The starting design is a nanobody of 118 residues that takes up no dependable position on its target, an XRE family transcriptional regulator from Eubacteriales. All structures here, and all verdicts on whether a change helps, harms or preserves binding, come from computation rather than measurement.

The target sequence is: MSLSIELAIKKYLADRGIRQSFVSEKCGFTKQKMYAITSGKQKVTADEYGLICEAVGVPYDYFYNAVSDNNVL

The starting nanobody is: EVQLQESGGGLVQAGGSLRLSCAASGSSISDYTVGWYRQAPGKQREVVAVITTGGKKLYVDSVKGRFTISRDNAKNTVYLQMNSLKPEDTAVYYCNVRSSTYRGSEEWGKGTLVTVSS

A model of the two together, with the target as the first chain:
Amino acid sequence: MSLSIELAIKKYLADRGIRQSFVSEKCGFTKQKMYAITSGKQKVTADEYGLICEAVGVPYDYFYNAVSDNNVL
Amino acid sequence: EVQLQESGGGLVQAGGSLRLSCAASGSSISDYTVGWYRQAPGKQREVVAVITTGGKKLYVDSVKGRFTISRDNAKNTVYLQMNSLKPEDTAVYYCNVRSSTYRGSEEWGKGTLVTVSS
């Protein structure tokens, strides 16, 4: 189980005061989809992950690199 | 365009070790996130390990502590060292590269069979 990618996205937004609604609007996601991803209810797809990285201005592997403790997928 | 070829699969007894190689050609893989995936008969392909462009290694729980992913950019090759193999590790193993800068730039190898006998 790799909730850590989705949780790393949530933490990044929270730590920087970035609203989830800002990210969902830039990615073309509904607010419900964005919440499902950041709450770990829905796995982020490769395309969705790339759009999130672009929206917040980070490289594609940024959140892979941000995975904390145990380096578990 | 990157082309990938896996090697190193085979038949091994439980508790044994194998080292898989994924040789890349066509372009350098230094700017790619590389992963190993496996697919057992009748199951979905699952992630095993990922190594980022910065060298961070991630593993699924079932292989952590037994498998090690590594990268040699000078040889344009990625490895999966598999130790303490179990029958449930039996699968076709695939390597995959994905560009760190853009989605959709993804390539898969053809796979190498690993069979672990009890």

Residues are numbered sequentially along each chain, not by an antibody scheme. Each round makes substitutions in the binder and compares the result with the incumbent, the best design so far.

In round 1, changing serine 99 to isoleucine and serine 100 to phenylalanine is a predicted loss for binding. Both substitutions put hydrophobic bulk into CDR3, but the binder still finds no settled position, so no contact explains the decline. The starting design remains the incumbent.

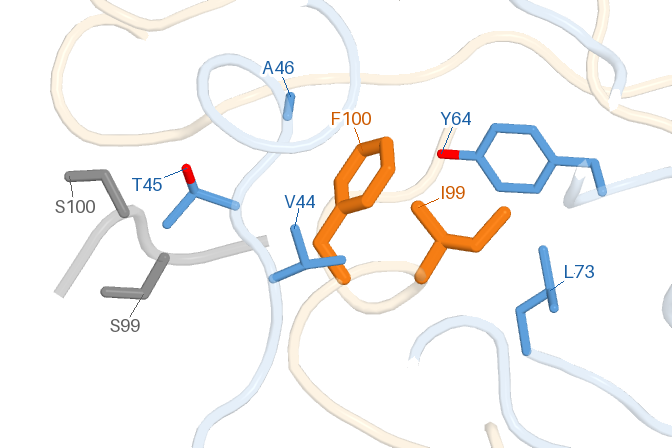
Ile99 and Phe100 with target Val44, Thr45, Ala46, Tyr64 and Leu73, the old binder overlaid on the new pose; in the close-ups, old side chains are gray, new ones orange and target residues blue. Throughout, dashed lines are the polar contacts of just the one model drawn; some don't hold up in repeat predictions, and the text doesn't count them.

Following the round 2 substitutions, threonine 33 to tyrosine in CDR1 and lysine 57 to leucine in CDR2, the binder is predicted to bind more weakly. Adding a ring and removing a charge leave its placement unresolved, and the pair is dropped.

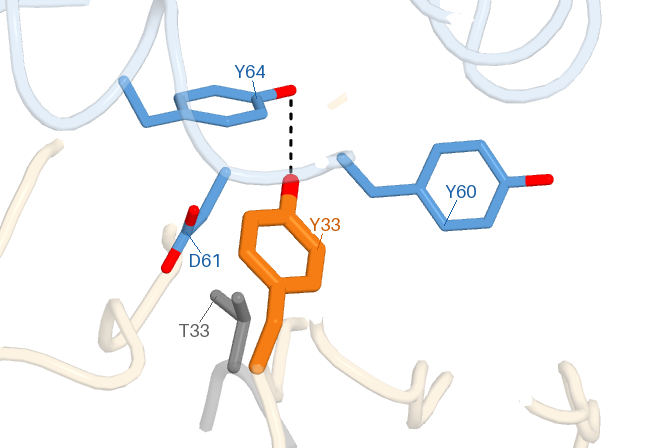
Threonine 33 to tyrosine, with target Tyr60, Asp61 and Tyr64.

Round 3 takes lysine 56 to leucine in CDR2 and arginine 98 to tryptophan in CDR3, and is computed to be worse than the incumbent. Hydrophobic side chains replace positive ones without producing a reliable interface. Neither is kept.

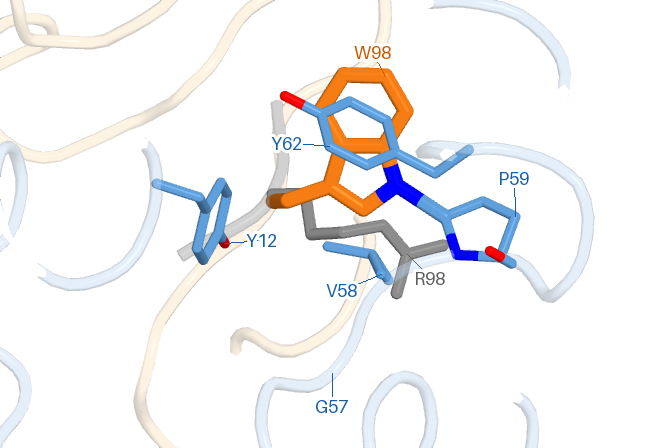
Arginine 98 to tryptophan, with target Tyr12, Gly57, Val58, Pro59 and Tyr62, the old binder overlaid on the new pose.

In round 4, threonine 33 to serine with valine 50 to threonine is a predicted loss. The first removes a methyl group from CDR1, and the second swaps a methyl for a hydroxyl in CDR2. The pose stays uncertain, and both are discarded.

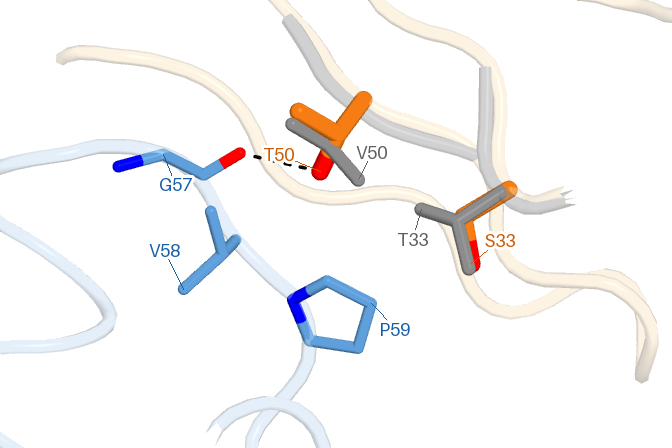
Threonine 33 to serine and valine 50 to threonine, with target Gly57, Val58 and Pro59, the old binder overlaid on the new pose.

After lysine 56 to valine and threonine 101 to tyrosine in round 5, binding is expected to be weaker. A branched hydrocarbon in CDR2 and an aromatic ring in CDR3 yield no trustworthy contacts, and the incumbent stands.

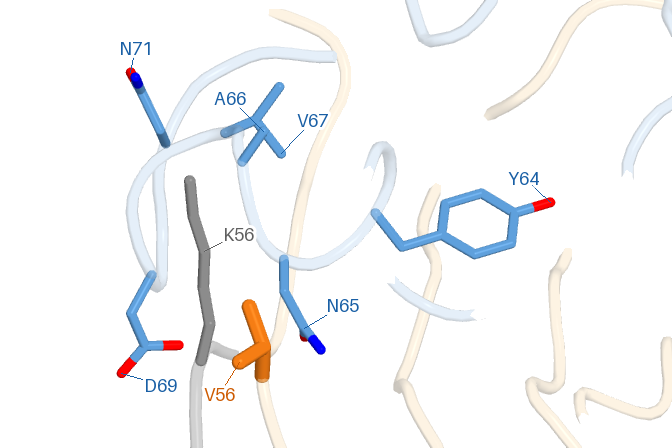
Lysine 56 to valine, with target Tyr64, Asn65, Ala66, Val67, Asp69 and Asn71.

Round 6 pairs lysine 56 with isoleucine as its replacement and takes arginine 98 to histidine; the prediction is worse than for the incumbent. The binder again fails to settle. As in round 3, the effects of the two positions cannot be separated, and neither substitution is retained.

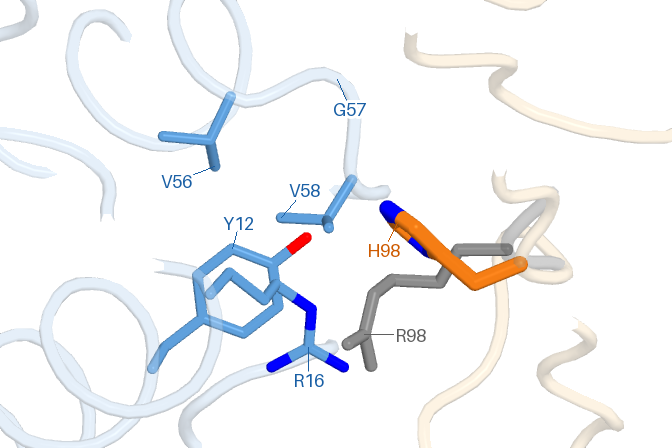
Arginine 98 to histidine, with target Tyr12, Arg16, Val56, Gly57 and Val58, the old binder overlaid on the new pose.

In round 7, arginine 103 to isoleucine is predicted to be roughly neutral for binding. Trading this CDR3 charge for a hydrophobic group leaves the pose undefined, so the starting design stays.

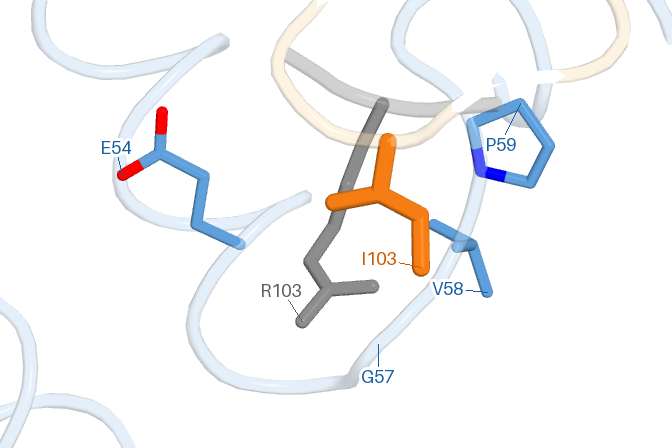
Arginine 103 to isoleucine, with target Glu54, Gly57, Val58 and Pro59, the old binder overlaid on the new pose.

Following arginine 98 to methionine in round 8, the binder is predicted to bind more strongly. A definite pose appears, with Met98 in CDR3 lying against the target's Asp61 and Tyr64. Methionine keeps much of arginine's reach and flexibility without the charge, which plausibly suits a place beside an aromatic ring. The tryptophan and histidine tried earlier are more rigid, though each came with a second substitution. This design becomes the incumbent.

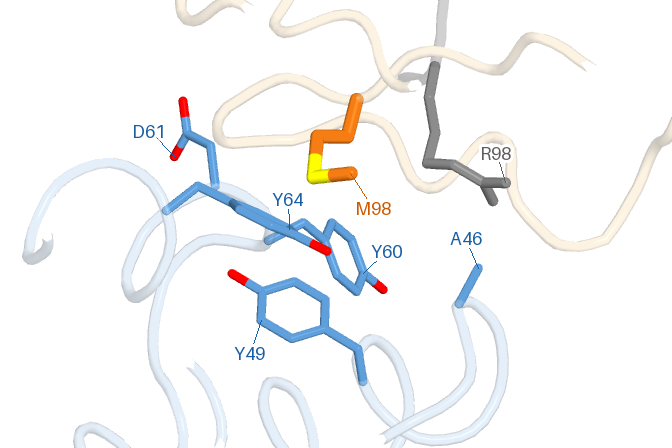
Arginine 98 to methionine, with target Ala46, Tyr49, Tyr60, Asp61 and Tyr64.

Round 9 combines threonine 33 to tyrosine with glutamate 106 to asparagine, and is computed to be far worse than the incumbent. Beforehand, the binder's Thr33 grazes target Asp61 and its Glu106, in CDR3, grazes target Asp47. Afterwards there is no reliable pose. Tyr33, also present in round 2, may be too large for its place, but Asn106 could equally be responsible. Both are dropped.

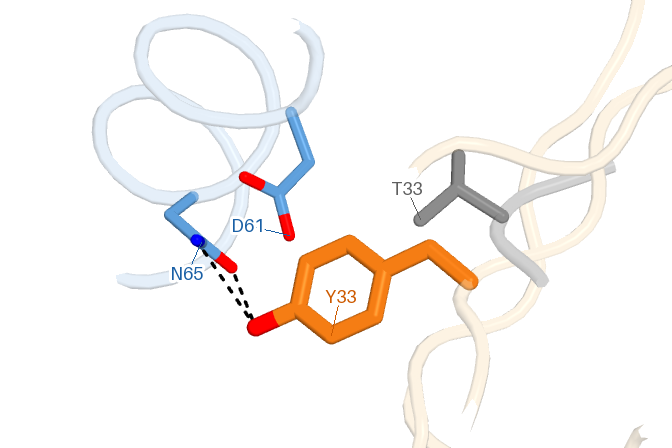
Threonine 33 to tyrosine, with target Asp61 and Asn65.

In round 10, threonine 101 to serine with glutamate 106 to valine is a large predicted gain. Binder residue 101 merely shifts its light touch from target Tyr60 to Pro59. Val106, however, packs against Tyr60, where the glutamate only brushed Asp47. Replacing an acid near another acid with a hydrocarbon against a ring is a plausible benefit, although the result belongs to the pair.

The wider interface changes too. The binder's Arg103 gives up its packing on target Tyr60, while its Thr33 gains a hydrogen bond to target Asp61 and its framework Tyr37 gains one to target Tyr64. The backbone of binder Arg45 also bonds to that of target Ala46. Both substitutions are carried forward.

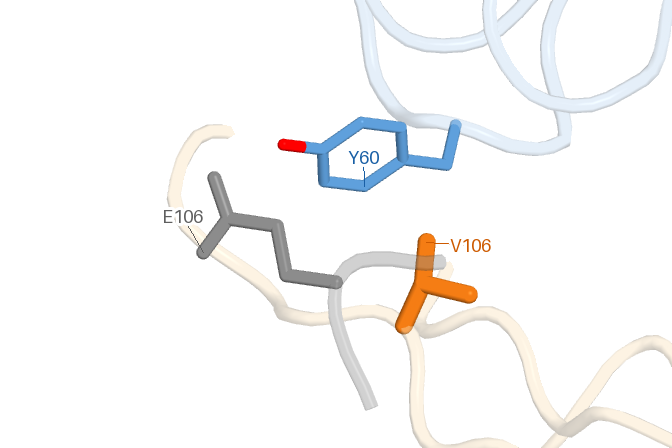
Glutamate 106 to valine, with target Tyr60, the old binder overlaid on the new pose.

With threonine 53 to serine and serine 105 to tryptophan in round 11, the binder is expected to bind more strongly. Ser53 in CDR2 lightly touches the target's Asp61 and Asn65, where threonine had no lasting contact. Trp105 in CDR3 only skims target Tyr60, as the serine did. Such marginal contacts do not clearly explain the gain, but both substitutions join the incumbent.

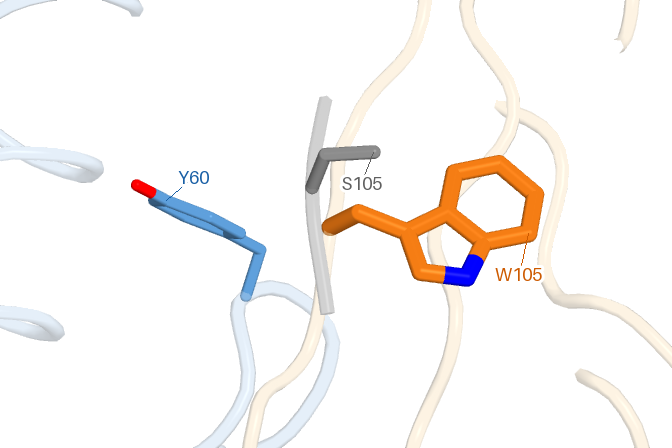
Serine 105 to tryptophan, with target Tyr60.

Round 12 returns methionine 98 to arginine, and the computed result is far worse than the incumbent. By now Met98 rests against the target's Tyr60, Asp61 and Tyr64, and with arginine the binder loses its defined pose despite the intervening gains. A positive charge might seem a good partner for Asp61, but the inference is that the flanking tyrosines are better served by an uncharged chain. Met98 stays.

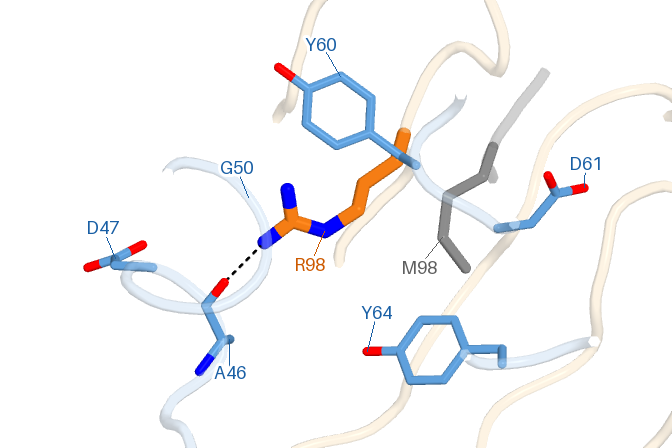
Methionine 98 to arginine, with target Ala46, Asp47, Gly50, Tyr60, Asp61 and Tyr64.

In round 13, valine 106 to alanine is a large predicted loss. Valine packs on target Tyr60, whereas alanine makes no steady contact. The binder's Trp105 now leans on that ring, but the hydrogen bond from binder Tyr37 to target Tyr64 disappears. This single substitution suggests that position 106 needs enough hydrophobic bulk to reach Tyr60, and that being uncharged is insufficient. Val106 is retained.

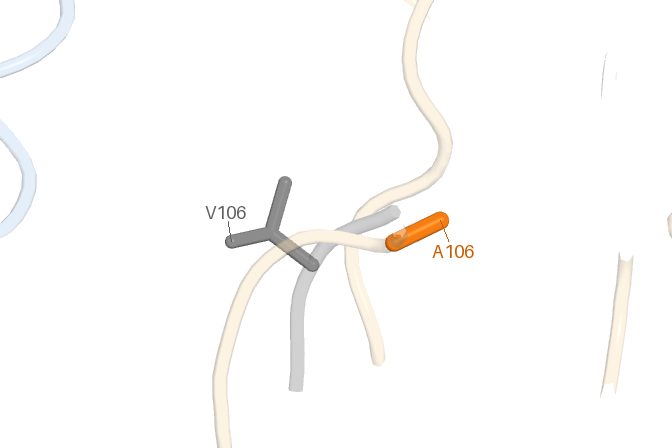
Valine 106 to alanine, the old binder overlaid on the new pose, with no target residue near enough to draw.

Following valine 50 to serine and threonine 52 to asparagine in round 14, binding is predicted to be much weaker. In CDR2, Ser50 still lies against target Tyr64, as valine did. Asn52 keeps a faint contact with target Asn65 but loses those that threonine made with Tyr64 and Ser68. The pair probably offers too little nonpolar surface to the Tyr64 ring, though the blame cannot be divided. The incumbent is unchanged.

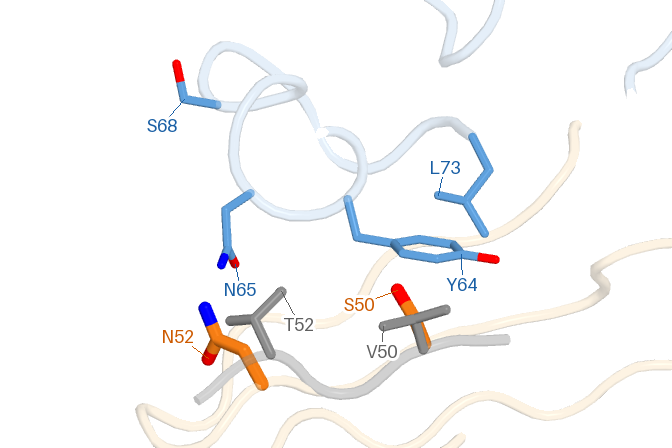
Valine 50 to serine and threonine 52 to asparagine, with target Tyr64, Asn65, Ser68 and Leu73.

Round 15 changes tryptophan 105 to valine and is computed to be worse than the incumbent. The light contact with target Tyr60 vanishes, as does the hydrogen bond from binder Tyr37 to target Tyr64. A new one from binder Trp108 to target Asp47 evidently does not compensate. Tryptophan may help to seat CDR3 more than its slight contact implies, and it is kept.

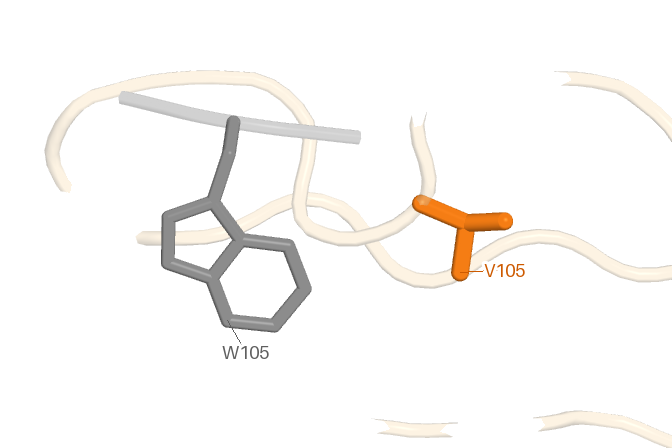
Tryptophan 105 to valine, the old binder overlaid on the new pose, with no target residue near enough to draw.

In round 16, threonine 52 to leucine with serine 99 to threonine is a predicted gain. Where threonine skimmed the target's Tyr64, Asn65 and Ser68, Leu52 packs against Tyr64 and Asn65. Thr99 keeps the serine's glancing contacts with target Pro59, Tyr60 and Asp61. The longer hydrophobic chain at 52 is the likelier cause, although it is not tested alone. Both substitutions enter the incumbent.

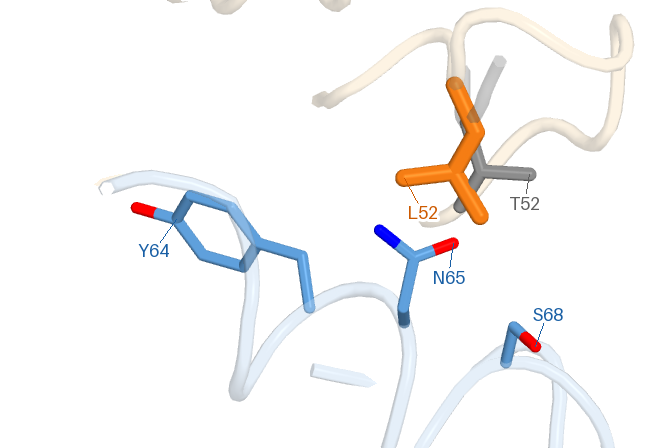
Threonine 52 to leucine, with target Tyr64, Asn65 and Ser68.

After leucine 52 to phenylalanine in round 17, the binder is expected to bind much more weakly. The ring keeps leucine's contacts with target Tyr64 and Asn65 and extends to Ser68. In CDR3, however, Ser100 loses its hydrogen bond to target Asp61 and Val106 loses its packing on Tyr60, which Trp105 takes up. The larger side chain appears to gain local contact at the cost of the fit elsewhere. Leu52 remains.

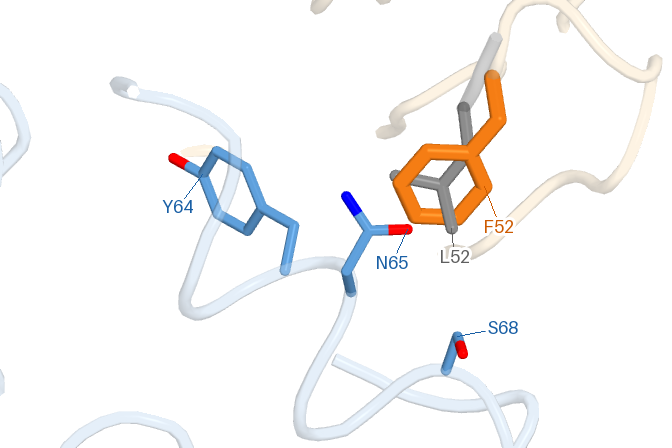
Leucine 52 to phenylalanine, with target Tyr64, Asn65 and Ser68.

Round 18 takes lysine 56 to tyrosine and is computed to be far worse than the incumbent. The binder's Lys56 lies against target Ser68 and forms a salt bridge with Asp69. Tyrosine cannot supply that charge, and the binder adopts a different pose, with Tyr56 against target Ile5. The salt bridge probably helps to fix the orientation. The earlier losses with leucine, valine and isoleucine here are compatible with that reading, though they involved paired substitutions and no settled pose. Lys56 is kept.

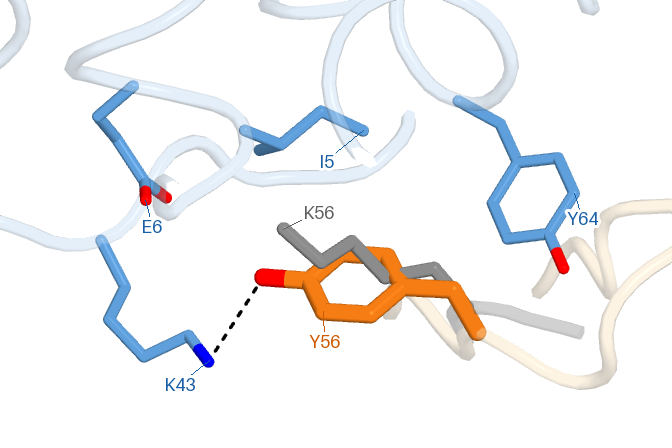
Lysine 56 to tyrosine, with target Ile5, Glu6, Lys43 and Tyr64, the old binder overlaid on the new pose.

The best design overall is the incumbent from round 16, which carries Leu52, Ser53, Met98, Thr99, Ser101, Trp105 and Val106. It is predicted to bind far better than the starting design, and its interface is modelled with confidence.

Its sequence is: EVQLQESGGGLVQAGGSLRLSCAASGSSISDYTVGWYRQAPGKQREVVAVILSGGKKLYVDSVKGRFTISRDNAKNTVYLQMNSLKPEDTAVYYCNVMTSSYRGWVEWGKGTLVTVSS

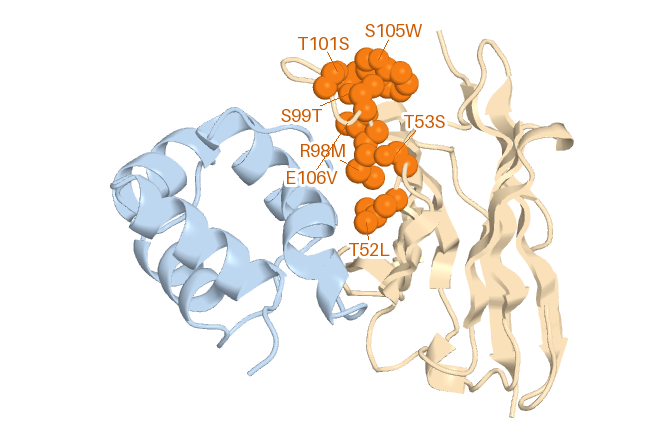
The whole final complex, with the target pale blue, the binder pale orange and the side chains that differ from the start as orange spheres.

On this target, the predictions favor moderately sized nonpolar side chains around Tyr60 and Tyr64. The binder's flexible, uncharged Met98 reaches both rings, its Val106 covers Tyr60, and its Val47, Val50, Leu52 and Leu58 gather around Tyr64. Target Leu73 extends this hydrophobic patch, meeting binder Val47, Val50, Leu58 and Val60. Tryptophan is preferred to valine at binder position 105, despite its slight contact.

The favored polar groups each have a partner. The small hydroxyl-bearing Thr33 and Ser100 of the binder hydrogen-bond to target Asp61, and its Tyr37 to target Tyr64. Binder Lys56 and Arg45 form salt bridges with target Asp69 and Asp47, respectively. Backbone hydrogen bonds join binder Arg45 to target Ala46 and binder Tyr59 to target Leu73. The framework thus carries a real share of the modelled interface, although its residues were never varied.

The predictions disfavor arginine at binder position 98, a side chain as small as alanine at 106, one as bulky as phenylalanine at 52, and loss of the positive charge at 56. On the weaker evidence of paired substitutions, they also disfavor tyrosine at 33 and polar replacements at 50. Added hydrophobic bulk is favored only where it fits without disturbing the surrounding contacts.